# Editing a minibinder against a RelE/ParE family toxin

A tryptophan sits on a helix of this target, with a lysine to one side and acidic and hydrophobic side chains to the other. The protein is a type II toxin-antitoxin system RelE/ParE family toxin from the Bacteroidota/Chlorobiota group, and the design modelled against it was a 63-residue minibinder. All structures and binding outcomes here were computed, not measured.

Target sequence: MATIYWSDLAKKDYWNNIDYLLEEWTVVEASNFIERVDEYLNIISKKPKTFLNTKYKNVHAVPVIPQITLFYRIIDKKNIELVRFWNNAKNPNSFHF

Starting binder: QNAFLSRAERRRRARARLIPQLRRMIRSYSAAIASGESSESDEDLQFLLRDARRVLRRVKRLQ

Modelled complex:
């Protein structure tokens, strides 16, 4: 079972996306986001390769809700880094990490 | 299966679930600061705590 580390960007994204969901969507989407993140991190810690391999620097991607995609990196067998929670409505040209 | 609930009722139920989730996060961050045993720095924990408290206040104001 791998340890999950949160990058500074992922921490910022997590709370910014909750604000976005509360403001532009509803409390339902915000609650779902929090619950789905917990569920998916449990899956990722047990089976890190479950979700889409982006083929870039061992980064994998999963839409945790339709509006928000989690990007994470497999560092090694025991260590996983959350890279960011991307708002899918944003311009992909601004995407970086 | 909640296909027949009104939008207002779905929001009310989601709010009721979200408040305890946010309170648990706040308690967890506060405990980590107090213990000093977390892998997260105190500065990072304090930012997380501020974010969680801000969001909790916003959610509590929802009707």
């Amino acid at each position: 079972m791998a340890t999950i580390y949160w990058s500074d960007l992922a921490k910022k994204d997590y709370w910014n996306n909750i604000d976005y969901l509360l403001e532009e969507w509803t409390v339902v989407e915000a609650s779902n986001f929090i619950e789905r993140v917990d569920e998916y991190l449990n899956i990722i810690s047990k089976k890190p390769k479950t979700f889409l391999n982006t083929k870039y620097k061992n980064v994998h991607a999963v839409p945790v809700i339709p509006q928000i995609t989690l990007f994470y990196r497999i560092i090694d067998k025991k260590n996983i880094e959350l890279v960011r929670f991307w708002n899918n409505a944003k311009n992909p040209n601004s995407f970086h990490f | 299966q909640n296909a027949f609930l009104s939008r207002a009722e779905r929001r009310r139920r989601a709010r009721a679930r979200l408040i305890p989730q946010l309170r648990r996060m706040i308690r967890s961050y506060s405990a980590a600061i107090a213990s000093g045993e977390s892998s997260e720095s105190d500065e990072d924990l304090q930012f997380l705590l501020r974010d969680a408290r801000r969001v909790l206040r916003r959610v509590k104001r929802l009707q």

In the starting model, two binder helices met around the target's Trp15. The first also lay against the target's Val27, Val28 and Ser31, while the second ran from its Lys11 to its Glu23. A script chose the edits, and each trial was built on the best design so far, called the current lead.

## Trial 1: Glu40→Ala and Arg58→Val

The binder's Glu40, in the loop between the helices, formed a salt bridge with target Lys11. Its Arg58, on the second helix, paired with target Asp19 and rested against Leu22 and Glu23. Replacing both was predicted to impair binding severely. No reliable pose emerged. Losing the charge pairs was a plausible cause, though the effects of the two edits could not be separated.

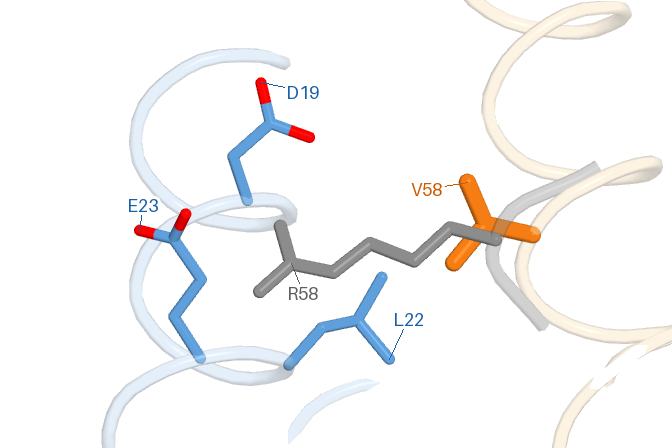
Arg58→Val beside target Asp19, Leu22 and Glu23, with the old side chain in gray, the new one in orange and target residues in blue. The close-ups each come from a single predicted structure, whose polar contacts are dashed; the description keeps to bonds found in a majority of the models.

## Trial 2: Glu40→Trp

Here the loop glutamate that paired with target Lys11 became a tryptophan. The variant was a poorer predicted binder than the current lead. The new ring lay against the target's Trp6 and Lys11, but that packing apparently could not make up for the lost charge attraction.

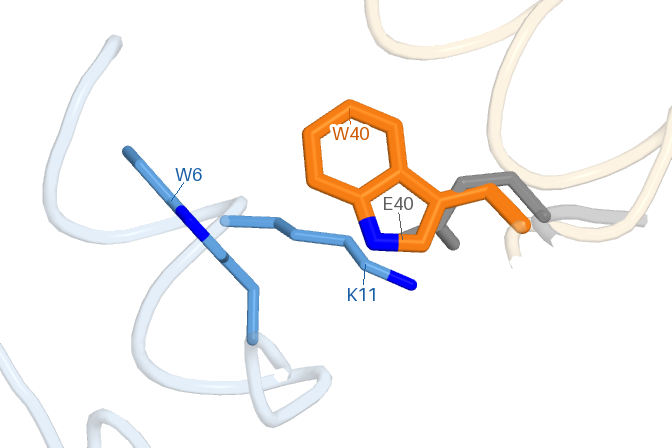
Glu40→Trp with the target's Trp6 and Lys11.

## Trial 3: Ala52→Tyr

Ala52, a small residue on the binder's second helix, touched target Trp15. With tyrosine in its place, the design scored far below the current lead and could not be placed on the target with confidence. A space that suited a methyl group probably had no room for an aromatic ring.

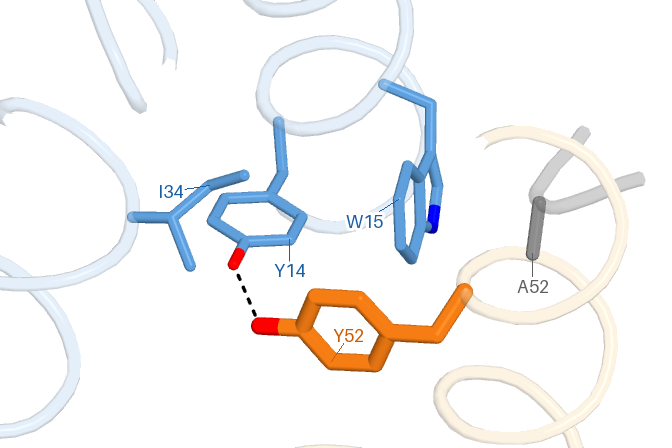
Ala52→Tyr among target Tyr14, Trp15 and Ile34.

## Trial 4: Glu40→Met

Methionine, flexible and uncharged, replaced the binder's salt-bridge partner for target Lys11. This edit was expected to reduce affinity sharply. Met40 made no lasting contact with the target, which again pointed to the missing charge. It also lacked the packing that tryptophan had offered, perhaps explaining the larger drop.

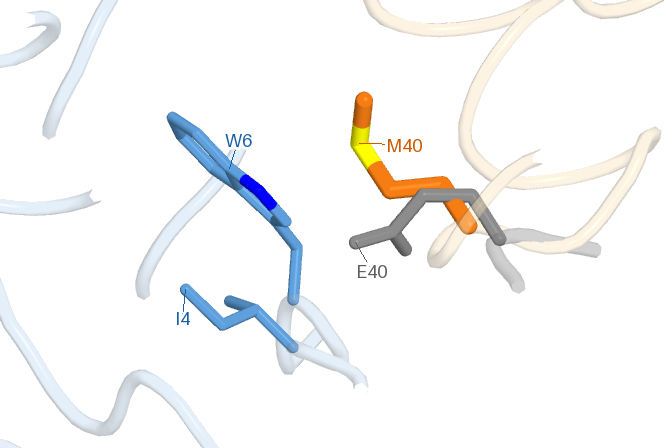
Glu40→Met near target Ile4 and Trp6, with the old binder laid onto the new pose.

## Trial 5: Ser39→Pro

Ser39, a binder loop residue with no stable hold on the target, became proline. Predicted binding hardly changed, and the edit was not kept. Pro39 found no partner either, although binder Leu18 gained contact with target Ile34. The loop seemed to tolerate a stiffer backbone here.

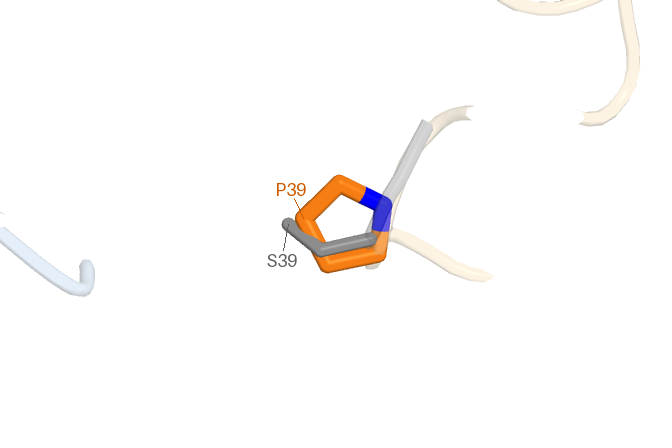
Ser39→Pro, with no target residue close enough to be drawn.

## Trial 6: Ala14→Phe

On the binder's first helix, Ala14 nestled against target Val27 and Val28. Enlarging it to phenylalanine gave a much poorer predicted binder, with no dependable pose. Although the valines offered a hydrophobic surface, the helix probably approached them too closely to admit a ring.

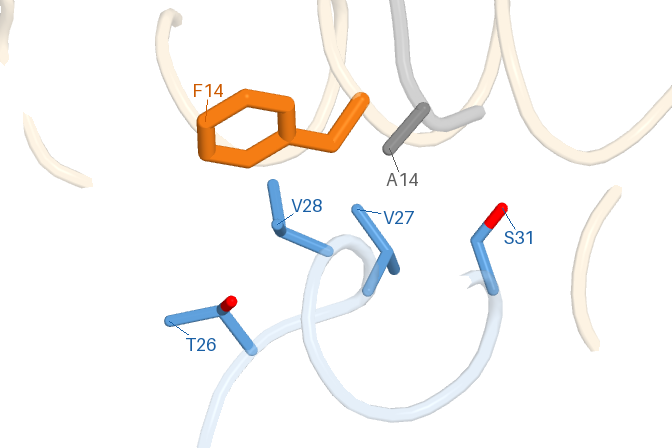
Ala14→Phe facing target Thr26, Val27, Val28 and Ser31.

## Trial 7: Leu18→Tyr and Arg54→His

Tyrosine replaced the first helix's Leu18, which touched target Ser31, and histidine replaced the second helix's Arg54, which formed a salt bridge with target Asp19. Together they were expected to hurt binding badly. The model gave no trustworthy pose. Crowding by the tyrosine, loss of the arginine's charge, or both could have been responsible.

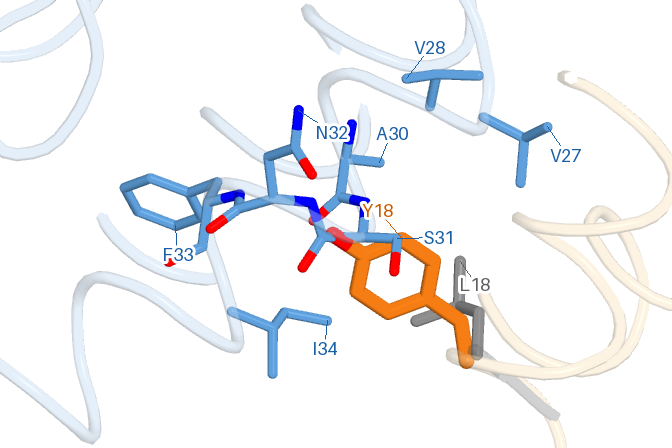
Leu18→Tyr laid onto the earlier design's pose, near target residues including Val27, Ser31 and Ile34.

## Trial 8: Arg10→Asn

Arg10, on the binder's first helix, only grazed target Val28. An asparagine there scored about level with the current lead and was not carried forward. It brushed the same valine just as lightly, suggesting that neither length nor charge mattered much at this edge of the interface.

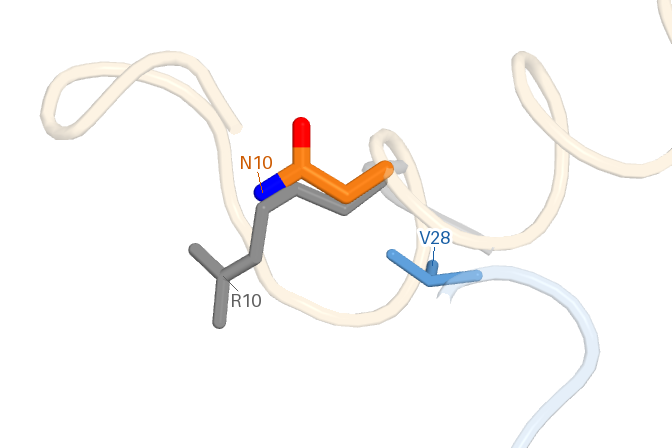
Arg10→Asn next to target Val28.

## Trial 9: Arg58→Phe

Phenylalanine took the place of the binder arginine that paired with target Asp19 and lay along Leu22 and Glu23. The swap was predicted to impair binding greatly. Phe58 retained only the Leu22 contact, and binder Arg11 lost touch with target Thr26. The ring could cover the leucine, but presumably offered little to the acidic residues flanking it.

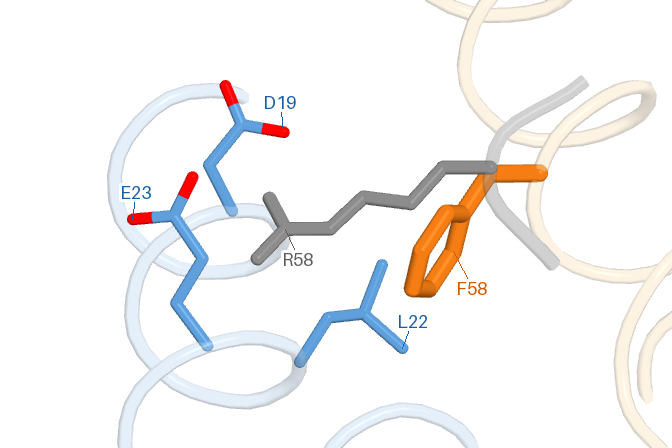
Arg58→Phe with target Asp19, Leu22 and Glu23.

## Trial 10: Arg58→His

The same arginine, spanning target Asp19, Leu22 and Glu23, next became histidine. This design scored far below the current lead. His58 touched Leu22 alone, while binder Arg17 gained a hydrogen bond to target Ser31. Shorter and mostly neutral, histidine likely lacked the reach and charge to engage the acidic patch.

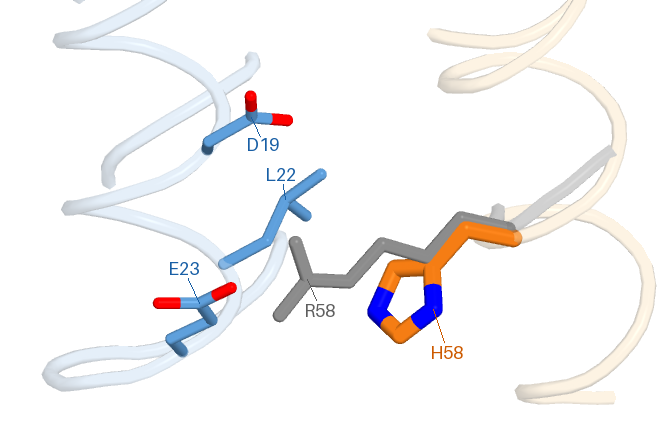
Arg58→His opposite target Asp19, Leu22 and Glu23.

## Trial 11: Asp51→Asn

Asp51, on the binder's second helix, lay against target Trp15. Changing it to asparagine, similar in shape but neutral, was expected to enhance affinity, and this variant became the current lead.

Asn51 still touched Trp15, and binder Phe47 now met target Lys11. Meanwhile, binder Tyr29 lost its contact with Trp15, and binder Arg58 gave up its salt bridge to target Asp19, pairing with Glu23 in this design. A neutral amide may have been easier to hold against the tryptophan than a carboxylate, which is costly to shield from water.

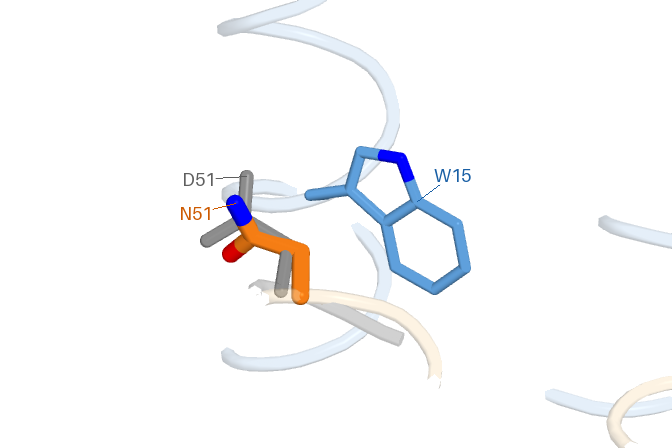
Asp51→Asn against target Trp15.

## Trial 12: Glu40→Ala

In the new lead, the loop's Glu40 still formed its salt bridge with target Lys11. Trimming it to alanine produced a poorer predicted binder. Ala40 had no consistent target contact, though binder Met25 reached target Tyr14 and binder Arg58 regained target Asp19. As with tryptophan and methionine, the missing negative charge was the simplest explanation.

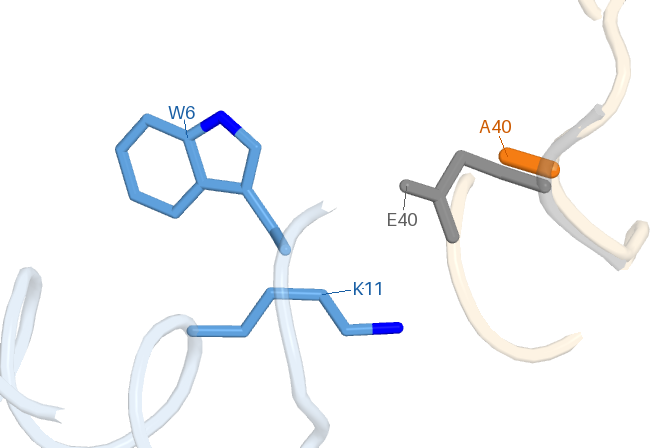
Glu40→Ala near target Trp6 and Lys11.

## Trial 13: Leu22→Asp

The binder's own Leu22, on its first helix, pressed against target Trp15. Aspartate at this position was expected to reduce affinity substantially. Asp22 no longer held the tryptophan. Elsewhere, binder Arg11 lost target Thr26 and Val28, and binder Gln21 lost a hydrogen bond to target Asp38, while binder Met25 gained target Ile34. A short, charged side chain probably disrupted the hydrophobic lining around Trp15.

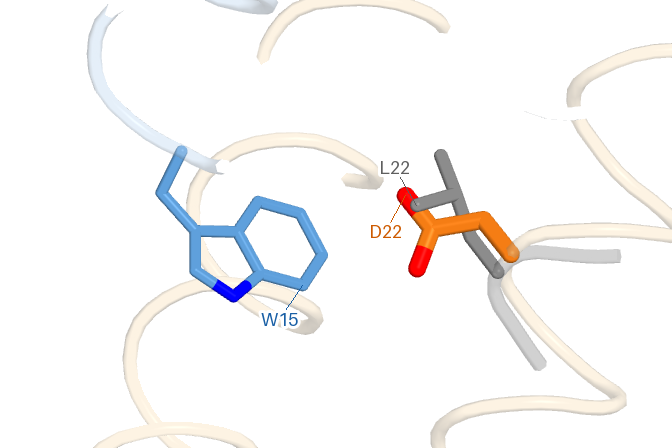
The binder's Leu22→Asp beside target Trp15.

## Trial 14: Arg58→Leu

Leucine replaced binder Arg58, which in the current lead touched target Leu22 and formed a salt bridge with Glu23. The result was a far poorer predicted binder. Leu58 merely skimmed target Asp19, adding to the evidence that this position favored a long, positively charged side chain.

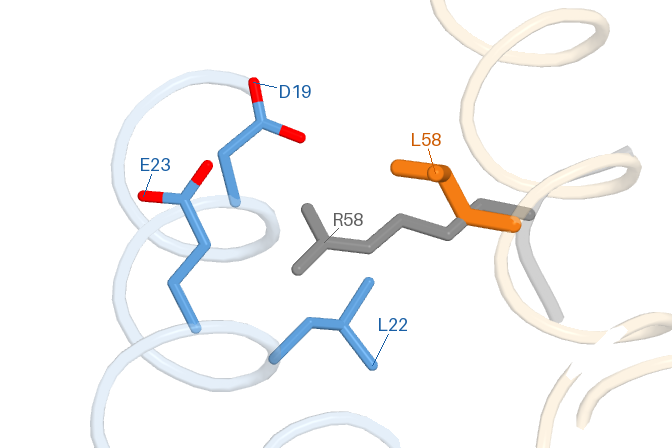
Arg58→Leu alongside target Asp19, Leu22 and Glu23.

## Trial 15: Arg11→Leu

Arg11, on the binder's first helix, stretched across target Thr26, Val27 and Val28. Substituting leucine left predicted binding essentially unchanged, so the current lead stayed. Leu11 kept Thr26 and Val27, binder Arg58 regained its bridge to target Asp19, and binder Gln21 lost its hydrogen bond to target Asp38. This arginine seemed to supply mainly packing, which leucine could also provide.

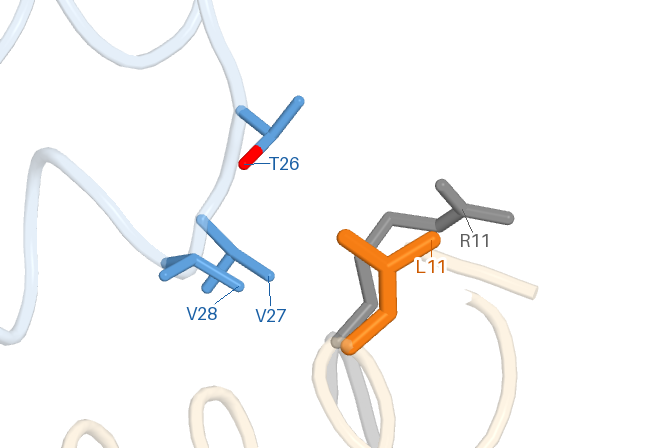
Arg11→Leu with target Thr26, Val27 and Val28.

## Trial 16: Pro20→Arg and Asp44→Ala

Pro20 sat in the binder's first helix without a regular target contact. Asp44, on the second, leaned on target Lys11 and formed a salt bridge with it, but also lay near the like-charged target Asp8. Changing them to arginine and alanine, respectively, was predicted to improve binding, and both edits joined Asn51 in the current lead.

Arg20 made no stable contact, while Ala44 still touched Lys11. Along the first helix, Arg17 gained a hydrogen bond to target Ser31, Gln21 gained one to that serine's backbone, and Leu18 reached target Val27. Binder Gln21 let go of target Asp38, and binder Arg11 of target Thr26 and Val28. Removing proline may have steadied the helix, and removing aspartate may have eased repulsion from Asp8, but neither edit was tested alone.

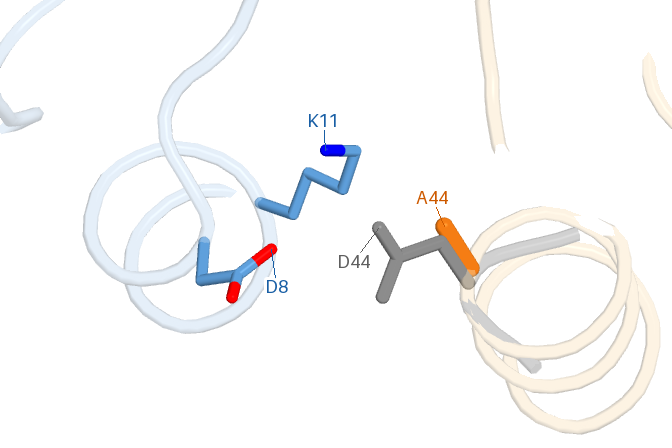
Asp44→Ala near target Asp8 and Lys11.

## Trial 17: Ser39→Gln

The binder loop's Ser39 now brushed target Tyr5. Lengthening it to glutamine was expected neither to help nor to hurt, and the edit was not adopted. Gln39 settled against Tyr5, and binder Arg11 recovered target Thr26. Extra contact at the rim apparently added little.

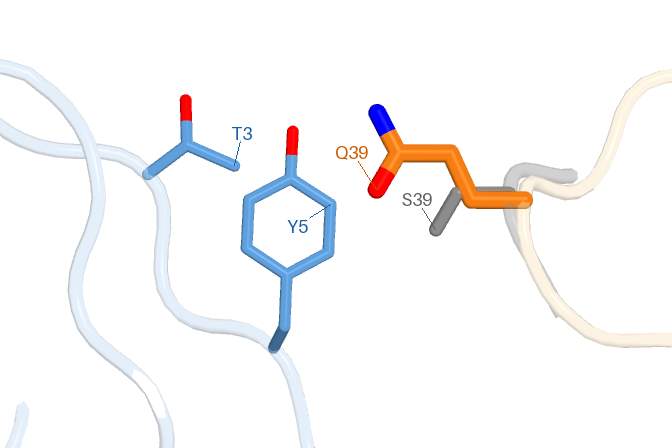
Ser39→Gln beside target Thr3 and Tyr5.

## Trial 18: Gln21→Arg

Gln21, on the binder's first helix, hydrogen-bonded to the side chain and backbone of target Ser31 and touched Ile34. With arginine there, the design scored about the same as the current lead, which was retained. Arg21 kept Ile34 and formed a salt bridge with target Asp38, but the Ser31 bonds disappeared. The binder's Arg17, Leu18 and Met25 also lost target Ser31, Val27 and Ile34, respectively. The gain and the losses may have cancelled out.

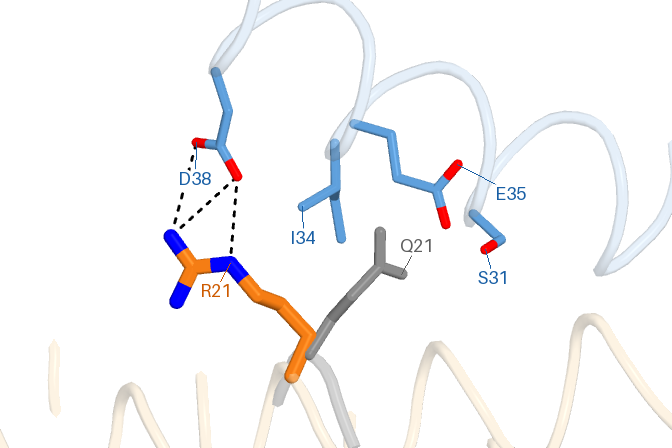
Gln21→Arg among target Ser31, Ile34, Glu35 and Asp38.

## Trial 19: Glu40→Gly and Arg58→Leu

Glycine replaced binder Glu40, the partner of target Lys11, and leucine replaced binder Arg58, which lay on target Leu22 and paired with Glu23. The combination was predicted to impair binding severely, and no convincing pose was found. Arg58→Leu alone had caused a large drop in the previous lead, so it may have been sufficient here. The glycine's share remained unknown.

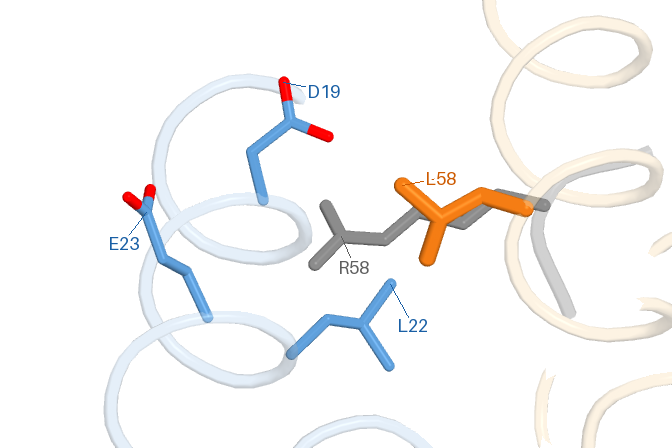
Arg58→Leu with the target's Asp19, Leu22 and Glu23.

## The final design: Pro20→Arg, Asp44→Ala and Asp51→Asn

The best design overall came from trial 16. It scored far above the starting binder, and its interface was modelled with confidence.

Final binder: QNAFLSRAERRRRARARLIRQLRRMIRSYSAAIASGESSESDEALQFLLRNARRVLRRVKRLQ

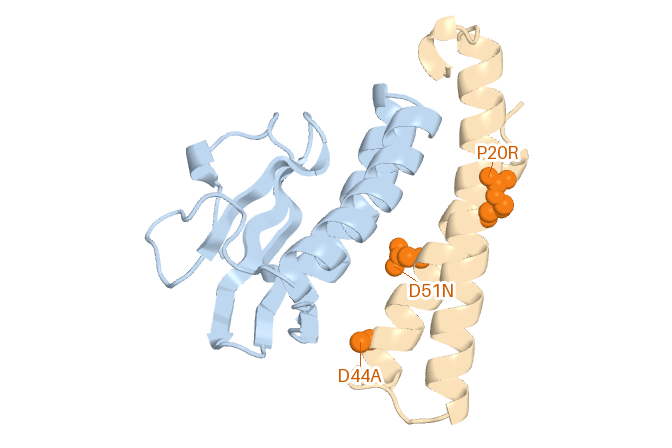
The whole final complex, with the target in pale blue, the binder in pale orange and side chains that differ from the start as orange spheres.

## What this target wants from a binder

The predictions favored a snug, uncharged surround for the target's Trp15, supplied by the binder's Leu22, Met25, Asn51, Ala52 and Val55. Aspartate fared worse than asparagine at position 51 and far worse than leucine at position 22. Where the helices approached the target closely, small side chains were preferred: aromatic replacements for binder Ala52, beside Trp15, and Ala14, against target Val27 and Val28, both carried large predicted costs.

Around that center, the models favored complementary charges, with glutamate at binder position 40 for target Lys11 and arginine at position 58 for the patch formed by target Asp19 and Glu23. Every replacement tried at either position lowered predicted binding, even when it kept some packing. The binder's Leu18 and Arg54 also looked worth preserving, although they were only changed together. Likewise, removing a helical proline and an acid near target Asp8 was favored as a pair.

Binder positions 10, 11, 21 and 39 accepted the edits tried without a clear gain. What the predictions argued against was negative charge beside the tryptophan, bulk at the closely packed alanines, and trading the salt bridges of Glu40 and Arg58 for hydrophobic contact.